Biochemist: The target is a DUF1795 domain-containing protein from Halobacteriales, possibly a single domain of it: MRRRELCAGAAGLVAGLAGCAATQQEFEFESTPATFADGAVAEAGYESEGTEEVVVERTVTAGGSERDVTVTNHSTEYTREVTLAETPRSLVVAVAFSTPSMAVAGQEFNPIAAESRRELAGRMRDRIAERLDGEGPDDLAAVTERETTVLGTSTTVGVFEGTIVLEAGERQLRLLVTRVEDNQDYVVLGAAYPAELADEERPRVETLFGAVEHGEES

The starting binder is a nanobody: QVQLVESGGGLAKPGGSLRLSCVATGTLERIFAMGWYRQAPGKDRELVAEILSTGSINYADSVKGRFTISRDDAKNAVYLQMSDLKSEDTAVYYCNIVLLTGIGFGFKYKDYWGQGTRVTVSS

In silico complex, binder last:
């Protein structure tokens, strides 16, 4: 099977290759993993939880035709232990997530392209709540924005605070999110930590965000 | 739970116009798409028009230039303005909303459907 959609010979349309490009109903998109450089991870005191694939399937309509799309995303999570009382490791987290552009017939079908930083921060809060068997109320508040450079691109980092409800009680979290495009992927960076650590943890997160690797090591 | 309420269907003359409305209620987070499908007797349900969260708008070839989709985010509503109606537009029209689900930055899709509103174009 061809990855470049090259088909030999002609279907009834001029495809340049036989029998498949004009009738293709299945598309595969896969991102290249995004990670933080090992040196930056060590310097910031984080540990990698590894990279996971997240596969999504959807039928879309593009150019008047239905197409079956399979999307493979990559998520790499990092955590850090802190000495703050009753702070589980999963409450101090950073994520590098990559998802491919899904442009078909000039139209973008990847929803990450259009999500706001508030929506992205909500996703991160919900992930943390799930891991800790807690709840994340819909109470995110914007705190500030910061400008930074990620993968050579100037971007805005949104800073939010919200509540996470655990069995042991409520905690206030600070969440940082940003998104860039790189090599036909969207790369989303996220971090969350107890609001009590805001001044202490922010420089560690900035070290990570400044050391993103994506697209290959050549 | 999401509920979709369609309105605006009915009888039209060839060359006439109708405007379909759909209002979504319930827990509506992360809307990916809002749109209209139709099903004529003996045929499969087909897309008529949709608006994606990315800003893209898709129309079936058979309705391009005659139908216009729009949405009102404050009301969680989607509209289909149908003009120059033809007998082949006769169908049950279904409102569709697609939500993004999934935990973390990954995403999955979940479709919700209305009960349908009938459009009949008399010959």
């Amino acid at each position: 099977m061809r990855r470049r959609e090259l088909c030999a010979g002609a279907a009834g349309l001029v495809a340049g290759l036989a029998g498949c490009a004009a009738t293709q109903q299945e598309f595969e998109f896969e991102s290249t993993p995004a990670t933080f450089a090992d040196g930056a991870v060590a310097e910031a005191g984080y540990e990698s939880e590894g990279t996971e694939e997240v596969v999504v399937e959807r039928t879309v309509t593009a150019g008047g035709s239905e197409r079956d799309v399979t999307v493979t995303n990559h998520s790499t999570e990092y955590t850090r232990e802190v000495t703050l009382a009753e702070t589980p490791r999963s409450l101090v987290v950073a994520v590098a997530f990559s998802t491919p552009s899904m442009a078909v017939a000039g139209q973008e079908f990847n929803p990450i392209a259009a999500e706001s930083r508030r929506e992205l921060a909500g996703r991160m809060r919900d992930r943390i709540a799930e891991r800790l068997d807690g709840e994340g109320p819909d109470d995110l508040a914007a705190v500030t924005e910061r400008e930074t450079t990620v993968l050579g691109t100037s971007t805005t980092v949104g800073v939010f605070e919200g509540t996470i409800v655990l069995e042991a009680g409520e905690r206030q979290l600070r969440l940082l999110v940003t998104r860039v495009e790189d090599n036909q992927d969207y790369v989303v960076l996220g971090a969350a930590y107890p609001a009590e650590l805001a001044d202490e943890e922010r420089p560690r997160v900035e070290t990570l965000f400044g050391a993103v690797e994506h697209g290959e090591e050549s | 739970q999401v509920q979709l309420v369609e309105s605006g269907g009915g009888l039209a003359k060839p060359g006439g116009s109708l405007r379909l409305s759909c209002v979504a209620t319930g827990t509506l987070e992360r809307i990916f798409a809002m749109g209209w499908y139709r099903q004529a007797p003996g045929k499969d349900r087909e897309l008529v028009a949709e608006i994606l969260s990315t800003g893209s708008i898709n129309y079936a070839d058979s309705v391009k230039g005659r139908f216009t989709i729009s949405r009102d985010d404050a009301k969680n509503a989607v509209y289909l303005q149908m003009s120059d109606l033809k007998s082949e537009d006769t169908a049950v029209y279904y409102c569709n909303i697609v939500l993004l689900t999934g935990i973390g930055f990954g995403f999955k899709y979940k479709d919700y459907w209305g009960q349908g509103t009938r459009v009949t174009v008399s010959s």

Where do they meet?

Structural biologist: On target strands bearing Val56, Arg58 and Phe97, a loop around Phe109, and helical residues including Pro111 and Arg123. Numbering is sequential along each chain, not by antibody convention. Edited residues are the binder's, and the partners they touch are the target's. All structures and effects come from computed predictions, not measurements.

Biochemist: The first mutant has arginine 30 to phenylalanine, serine 53 to aspartate and phenylalanine 105 to proline. Arg30 lies against Arg123, Ser53 grazes Pro111 and Ala114, and Phe105 fills a hydrophobic pocket including Val95, Phe97, Leu120 and Met124. How would it fare?

Structural biologist: Likely far worse than the start, with no reliable pose. Proline probably cannot fill that pocket, though the other edits may contribute.

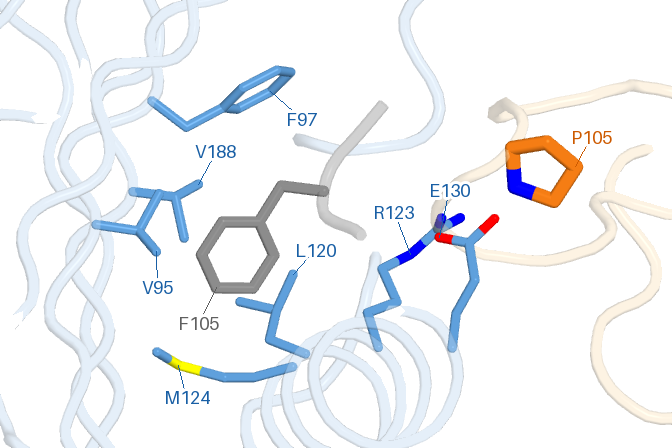
Phenylalanine 105 to proline, overlaid on the earlier pose near Phe97 and Met124, with old side chains gray, new ones orange and target residues blue. Only one of the repeated predictions is pictured each time, with dashes for its possible hydrogen bonds; the discussion ignores those that don't recur across predictions.

Biochemist: Take asparagine 58 to leucine, glycine 106 to arginine and phenylalanine 107 to glutamate. Asn58 hydrogen-bonds to Thr61 and Gln107, Gly106's backbone to Arg123, and Phe107 contacts Val56, Pro111 and Ile112. What is the consequence?

Structural biologist: Predicted binding is about unchanged, so the parent sequence stays. Leu58 meets the target's Phe109, while Arg106 pairs with Glu52 and Glu107 with Arg123. These salt bridges may offset the lost hydrogen bonds and packing.

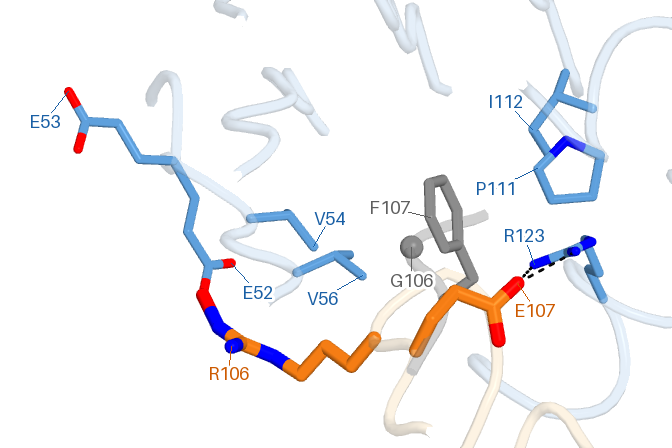
Phenylalanine 107 to glutamate and glycine 106 to arginine, near Glu52, Val56 and Arg123.

Biochemist: What do phenylalanine 32 to tyrosine and phenylalanine 107 to tyrosine do? Both rings touch Pro111, and Phe32 also touches the target's Phe109.

Structural biologist: They strengthen predicted binding, and this becomes the parent sequence. Tyr32 hydrogen-bonds to the backbone of the target's Phe109, and Tyr107 keeps Val56, Pro111 and Ile112. Adding a polar bond while keeping the rings plausibly helps.

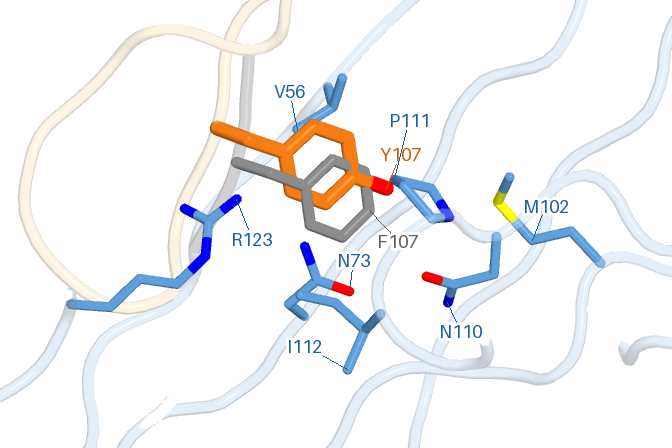
Phenylalanine 107 to tyrosine, among Val56, Pro111 and Ile112.

Biochemist: How would you classify leucine 52 to serine with isoleucine 103 to glutamate? Leu52 rests on the target's Phe109, and Ile103 on Arg127 and Glu130.

Structural biologist: Strongly detrimental to predicted affinity. Ser52 loses its contact and Glu103 sits against Glu130, suggesting both lost packing and charge repulsion.

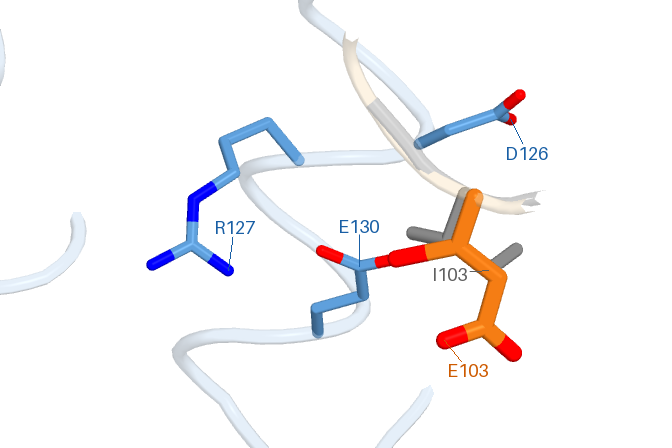
Isoleucine 103 to glutamate, beside Arg127 and Glu130.

Biochemist: Would isoleucine 103 to proline, tyrosine 109 to phenylalanine and lysine 110 to glutamate help or hurt? Ile103 touches Arg127 and Glu130, Tyr109 touches Val56 and Arg58, and Lys110 has no lasting partner.

Structural biologist: They are predicted to help, and all carry forward. Pro103 and the binder's Phe109 keep the same partners, and Glu110 has none, so contacts don't explain the gain. Proline may stiffen the CDR3 loop.

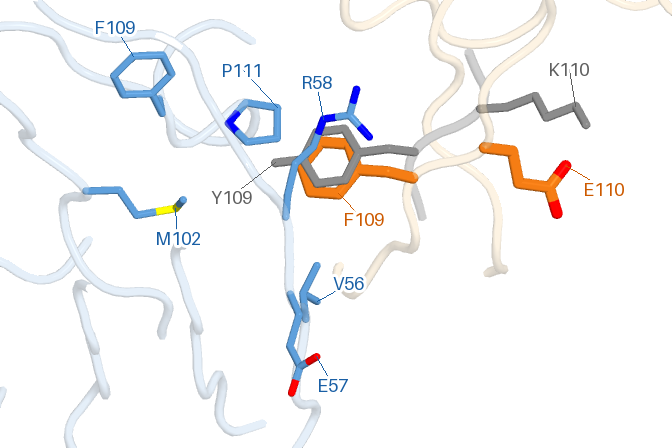
Tyrosine 109 to phenylalanine and lysine 110 to glutamate, with Val56 and Arg58.

Biochemist: Do alanine 33 to serine, serine 53 to lysine and lysine 108 to isoleucine compromise binding? Only Ser53 reaches the target, brushing Pro111 and Ala114.

Structural biologist: Yes, in the prediction. Lys53 gains a salt bridge to Glu119, while Ser33 and Ile108 make no stable contact. The binder's Thr54 leaves the target's Phe109, but the cause of the drop is unclear.

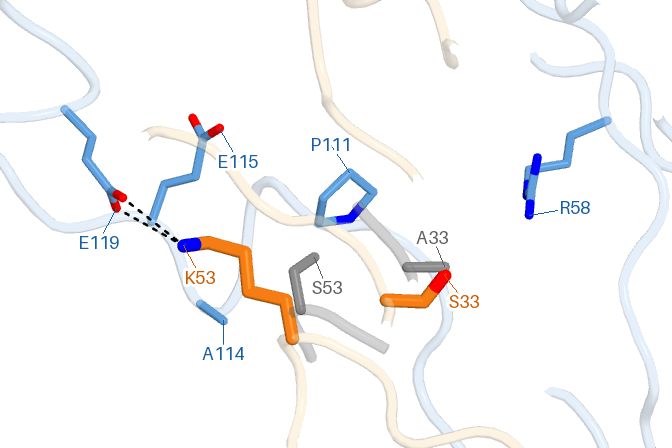
Serine 53 to lysine and alanine 33 to serine, with Arg58, Glu115 and Glu119.

Biochemist: Consider leucine 52 to lysine, threonine 54 to serine and proline 103 to serine. Leu52 and Thr54 touch the target's Phe109, Thr54 also bonds to Glu108's backbone, and Pro103 touches Arg127 and Glu130. How would that fare?

Structural biologist: Likely worse than the parent sequence. Lys52 keeps its partner and Ser103 hydrogen-bonds to Glu130, but Ser54 merely skims Ala114. Releasing Glu108 may be the cost.

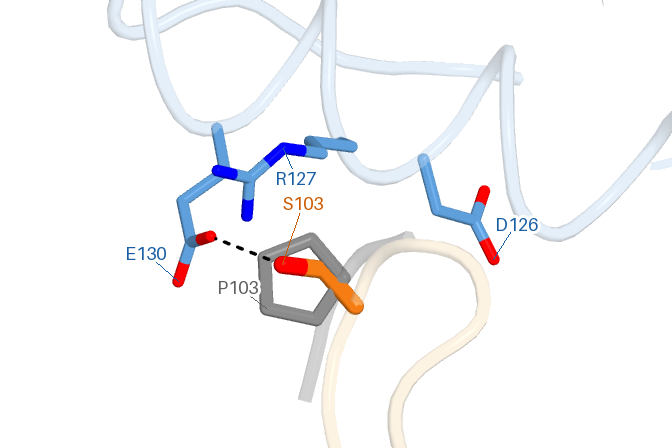
Proline 103 to serine, beside Arg127 and Glu130.

Biochemist: What follows from serine 53 to leucine, leucine 100 to histidine and phenylalanine 109 to glycine? Ser53 grazes Ala114, Leu100 touches Pro111, and the binder's Phe109 covers Val56 and Arg58.

Structural biologist: Predicted binding becomes much weaker. Leu53 makes only light contact, His100 hydrogen-bonds to Glu115 and Arg123, and Gly109 loses its partners. Uncovering that strand probably outweighs the new bonds.

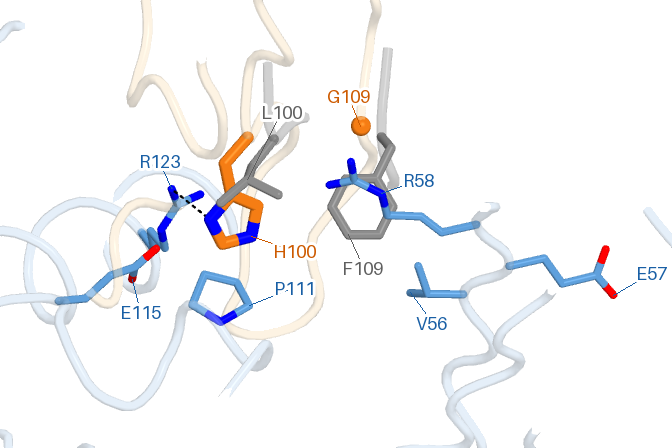
Leucine 100 to histidine and phenylalanine 109 to glycine, near Val56, Arg58 and Glu115.

Biochemist: What do valine 98 to alanine, glycine 102 to histidine and glycine 106 to tyrosine do? Val98 leans on Arg58, Gly102 brushes Arg123, and Gly106's backbone bonds to Arg123.

Structural biologist: They weaken predicted binding. Tyr106 keeps that bond and adds Val54 and Phe97, but His102 hardly engages and Ala98 scarcely reaches Arg58. Thinner packing there may be responsible.

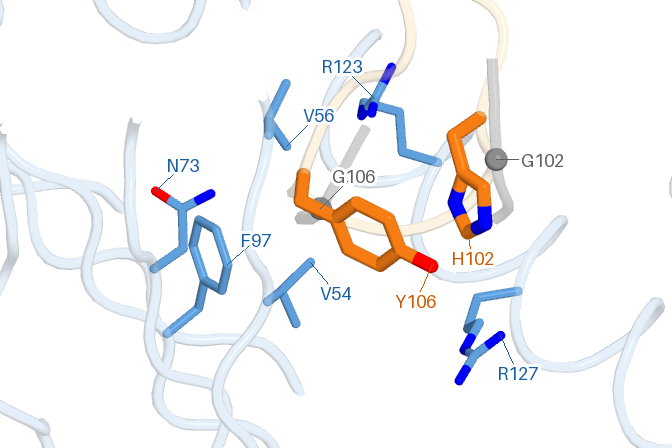
Glycine 106 to tyrosine and glycine 102 to histidine, near Val54, Phe97 and Arg123.

Biochemist: Classify leucine 100 to tryptophan, glycine 104 to tyrosine and tyrosine 107 to tryptophan. Leu100 and Tyr107 share Pro111, and Gly104's backbone bonds to Arg123.

Structural biologist: Severely detrimental, as modelled. Both tryptophans touch more of the target, and Tyr104 reaches Glu77, Met124 and Arg127. Yet positions 104 and 106 lose their backbone bonds to Arg123, so the bulk may distort the loop.

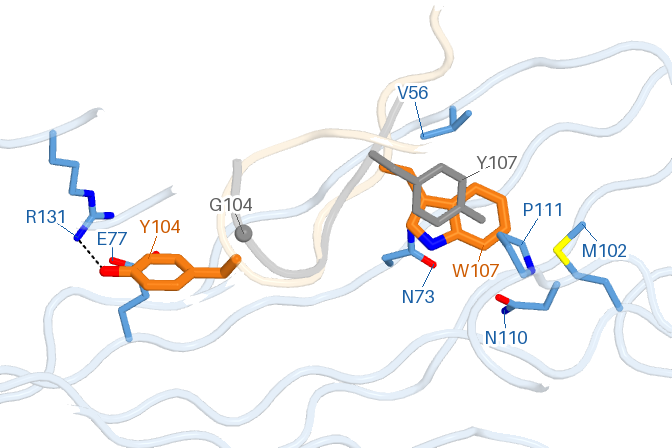
Tyrosine 107 to tryptophan and glycine 104 to tyrosine, near Val56, Glu77 and Pro111.

Biochemist: Would arginine 30 to isoleucine, serine 53 to arginine and tyrosine 107 to isoleucine help or hurt? Arg30 pairs with Asp126, Ser53 skims Ala114, and Tyr107 spans Val56, Pro111 and Ile112.

Structural biologist: They are expected to hurt. Arg53 pairs with Glu119, but Ile30 cannot form a salt bridge and Ile107 misses Val56. Those losses probably outweigh the gain.

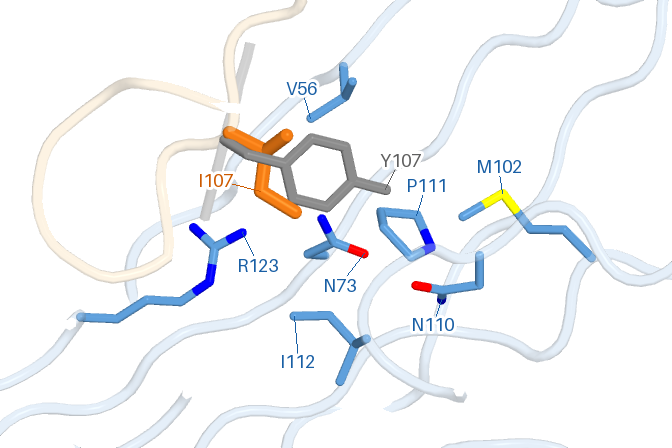
Tyrosine 107 to isoleucine, among Val56, Pro111 and Ile112.

Biochemist: Do serine 53 to lysine and leucine 99 to isoleucine compromise binding? Ser53 grazes Pro111 and Ala114, and Leu99 has no regular partner.

Structural biologist: No, the prediction roughly matches the parent sequence, which stays. Ile99 remains unengaged and Lys53 again pairs with Glu119. An exposed salt bridge may add little, since water competes for both charges.

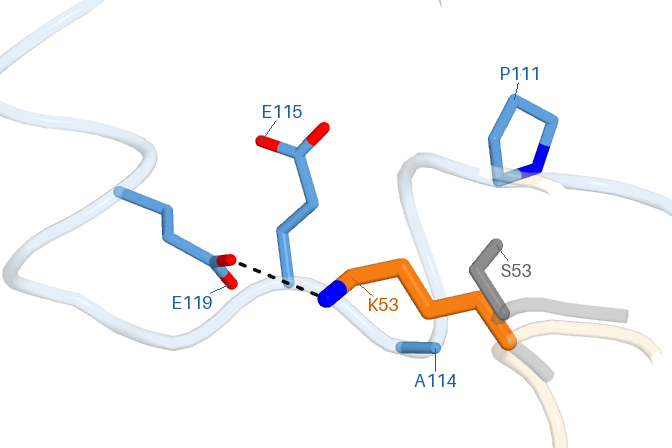
Serine 53 to lysine, near Ala114, Glu115 and Glu119.

Biochemist: How would proline 103 to isoleucine, glycine 106 to proline and phenylalanine 109 to proline fare? Pro103 touches Arg127 and Glu130, Gly106 bonds to Arg123, and the binder's Phe109 covers Val56 and Arg58.

Structural biologist: Likely far worse, and no trustworthy pose emerges. Ile103 was accommodated earlier, so I suspect the new prolines, which constrain the backbone and remove a ring.

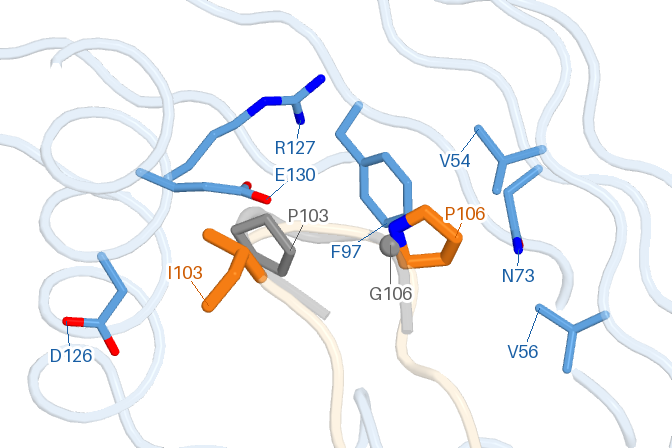
Proline 103 to isoleucine and glycine 106 to proline, with Val56, Phe97 and Arg127.

Biochemist: What is the consequence of tyrosine 32 to phenylalanine, proline 103 to isoleucine and tyrosine 107 to arginine? Tyr32 bonds to the target's Phe109 backbone, Pro103 touches Arg127, and Tyr107 touches Val56, Pro111 and Ile112.

Structural biologist: Predicted binding becomes far weaker, and the pose is uncertain. Two edits restore starting residues, which casts suspicion on Arg107, a positive charge in a hydrophobic patch near Arg123.

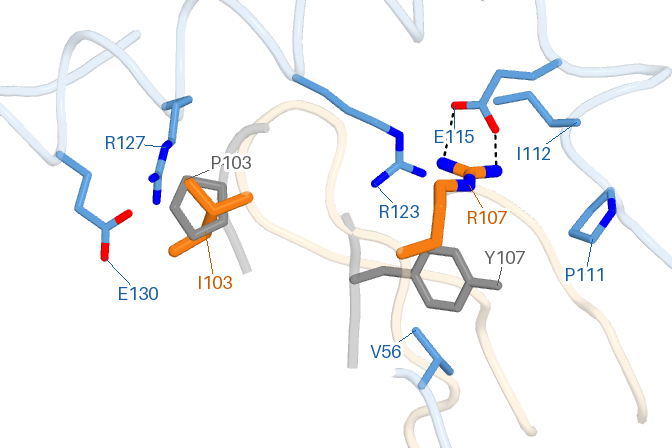
Tyrosine 107 to arginine and proline 103 to isoleucine, with Pro111, Arg123 and Arg127.

Biochemist: What do glycine 104 to leucine, phenylalanine 105 to leucine and tyrosine 107 to aspartate do? Gly104 bonds to Arg123, Phe105 fills its pocket, and Tyr107 covers Pro111 and Ile112.

Structural biologist: They sharply weaken predicted binding, and the pose moves. Leu104 touches Phe97, Asp107 pairs with Arg123, and Leu105 slides toward Val54 and Ser75. Losing both aromatic anchors is the likely reason.

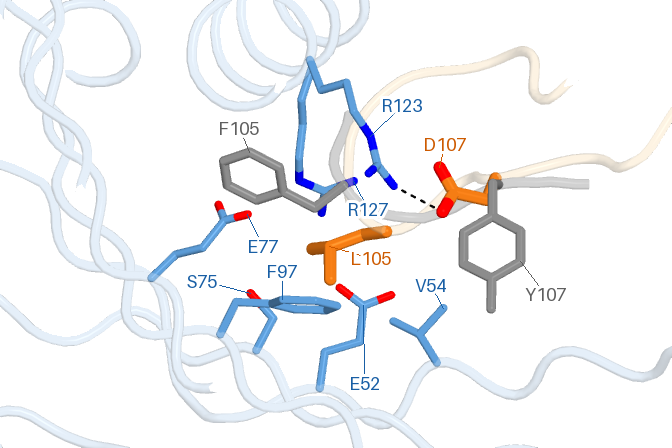
Phenylalanine 105 to leucine and tyrosine 107 to aspartate near Phe97 and Arg123, with the old binder overlaid on the new pose.

Biochemist: Classify leucine 52 to methionine, glycine 104 to glutamine and phenylalanine 109 to leucine. Leu52 touches the target's Phe109, Gly104 bonds to Arg123, and the binder's Phe109 covers Val56 and Arg58.

Structural biologist: Strongly detrimental in the prediction, with no dependable pose to explain it. Replacing Gly104 or the ring at 109 accompanied earlier large drops, so either could matter.

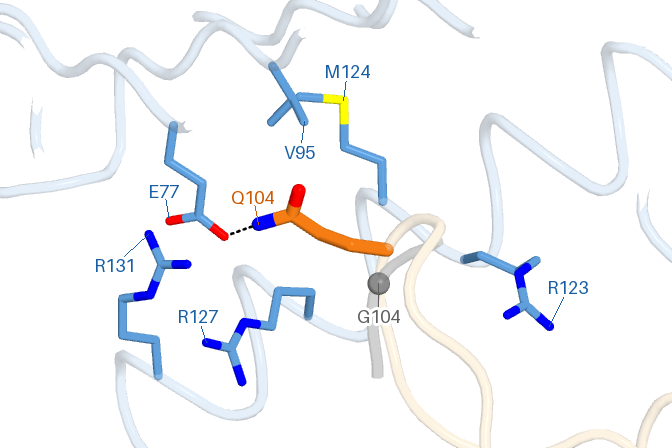
Glycine 104 to glutamine, with Arg123, Met124 and Arg127.

Biochemist: Would leucine 52 to isoleucine, serine 53 to lysine and lysine 108 to isoleucine help or hurt? Leu52 rests on the target's Phe109, Ser53 brushes Ala114, and Lys108 has no lasting partner.

Structural biologist: They are predicted to help, and all are kept. Ile52 keeps its partner, Lys53 pairs with Glu119, and Ile108 stays unengaged. The binder's Arg30 switches from Asp126 to Glu115. The two edits at 53 and 108 also appeared in a mutant that lost ground, so Ile52 or the absence of Ser33 may make the difference.

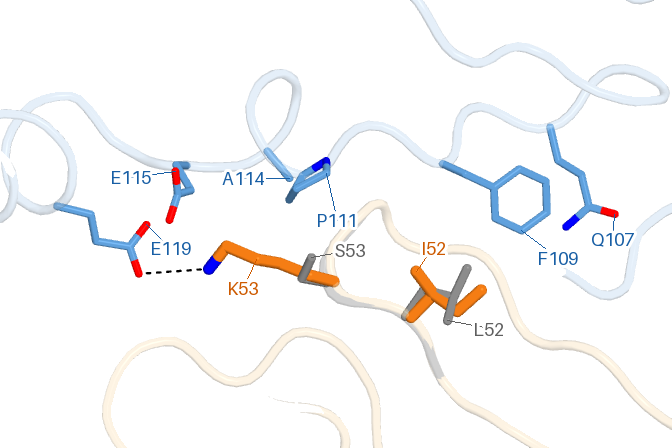
Serine 53 to lysine and leucine 52 to isoleucine, near the target's Phe109, Glu115 and Glu119.

Biochemist: Which design is best overall?

Structural biologist: That last mutant, with a confident modelled interface and predicted binding far better than the start. It carries Tyr32, Ile52, Lys53, Pro103, Tyr107, Ile108, Phe109 and Glu110: QVQLVESGGGLAKPGGSLRLSCVATGTLERIYAMGWYRQAPGKDRELVAEIIKTGSINYADSVKGRFTISRDDAKNAVYLQMSDLKSEDTAVYYCNIVLLTGPGFGYIFEDYWGQGTRVTVSS

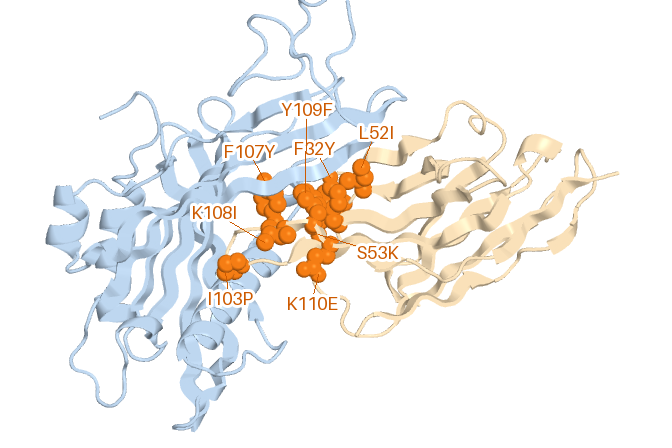
The final complex, with the target pale blue, the binder pale orange and side chains that differ from the start as orange spheres.

Biochemist: So what does this target want?

Structural biologist: The predictions favor aromatic anchors in the binder's CDR3: Phe105 in the pocket around Phe97 and Met124, Tyr107 against Pro111 and Ile112, and a ring at 109 over Val56 and Arg58. In the final model, Tyr107 also hydrogen-bonds to Asn73, Thr99 and Asn110, and the binder's Asp111 pairs with Arg58. Glycine at 104 lets the backbone reach Arg123, and proline suits 103.

Against the target's Glu108 and Phe109, they favor Tyr32, a branched hydrophobic residue at 52, and Thr54. Arg30 and Lys53 complement Glu115 and Glu119, though new salt bridges don't ensure a predicted gain.

They disfavor shrinking the anchors, crowding position 104, proline at 105, 106 or 109, glutamate at 103 and arginine at 107. Every mutant combines edits, so these preferences remain inferences.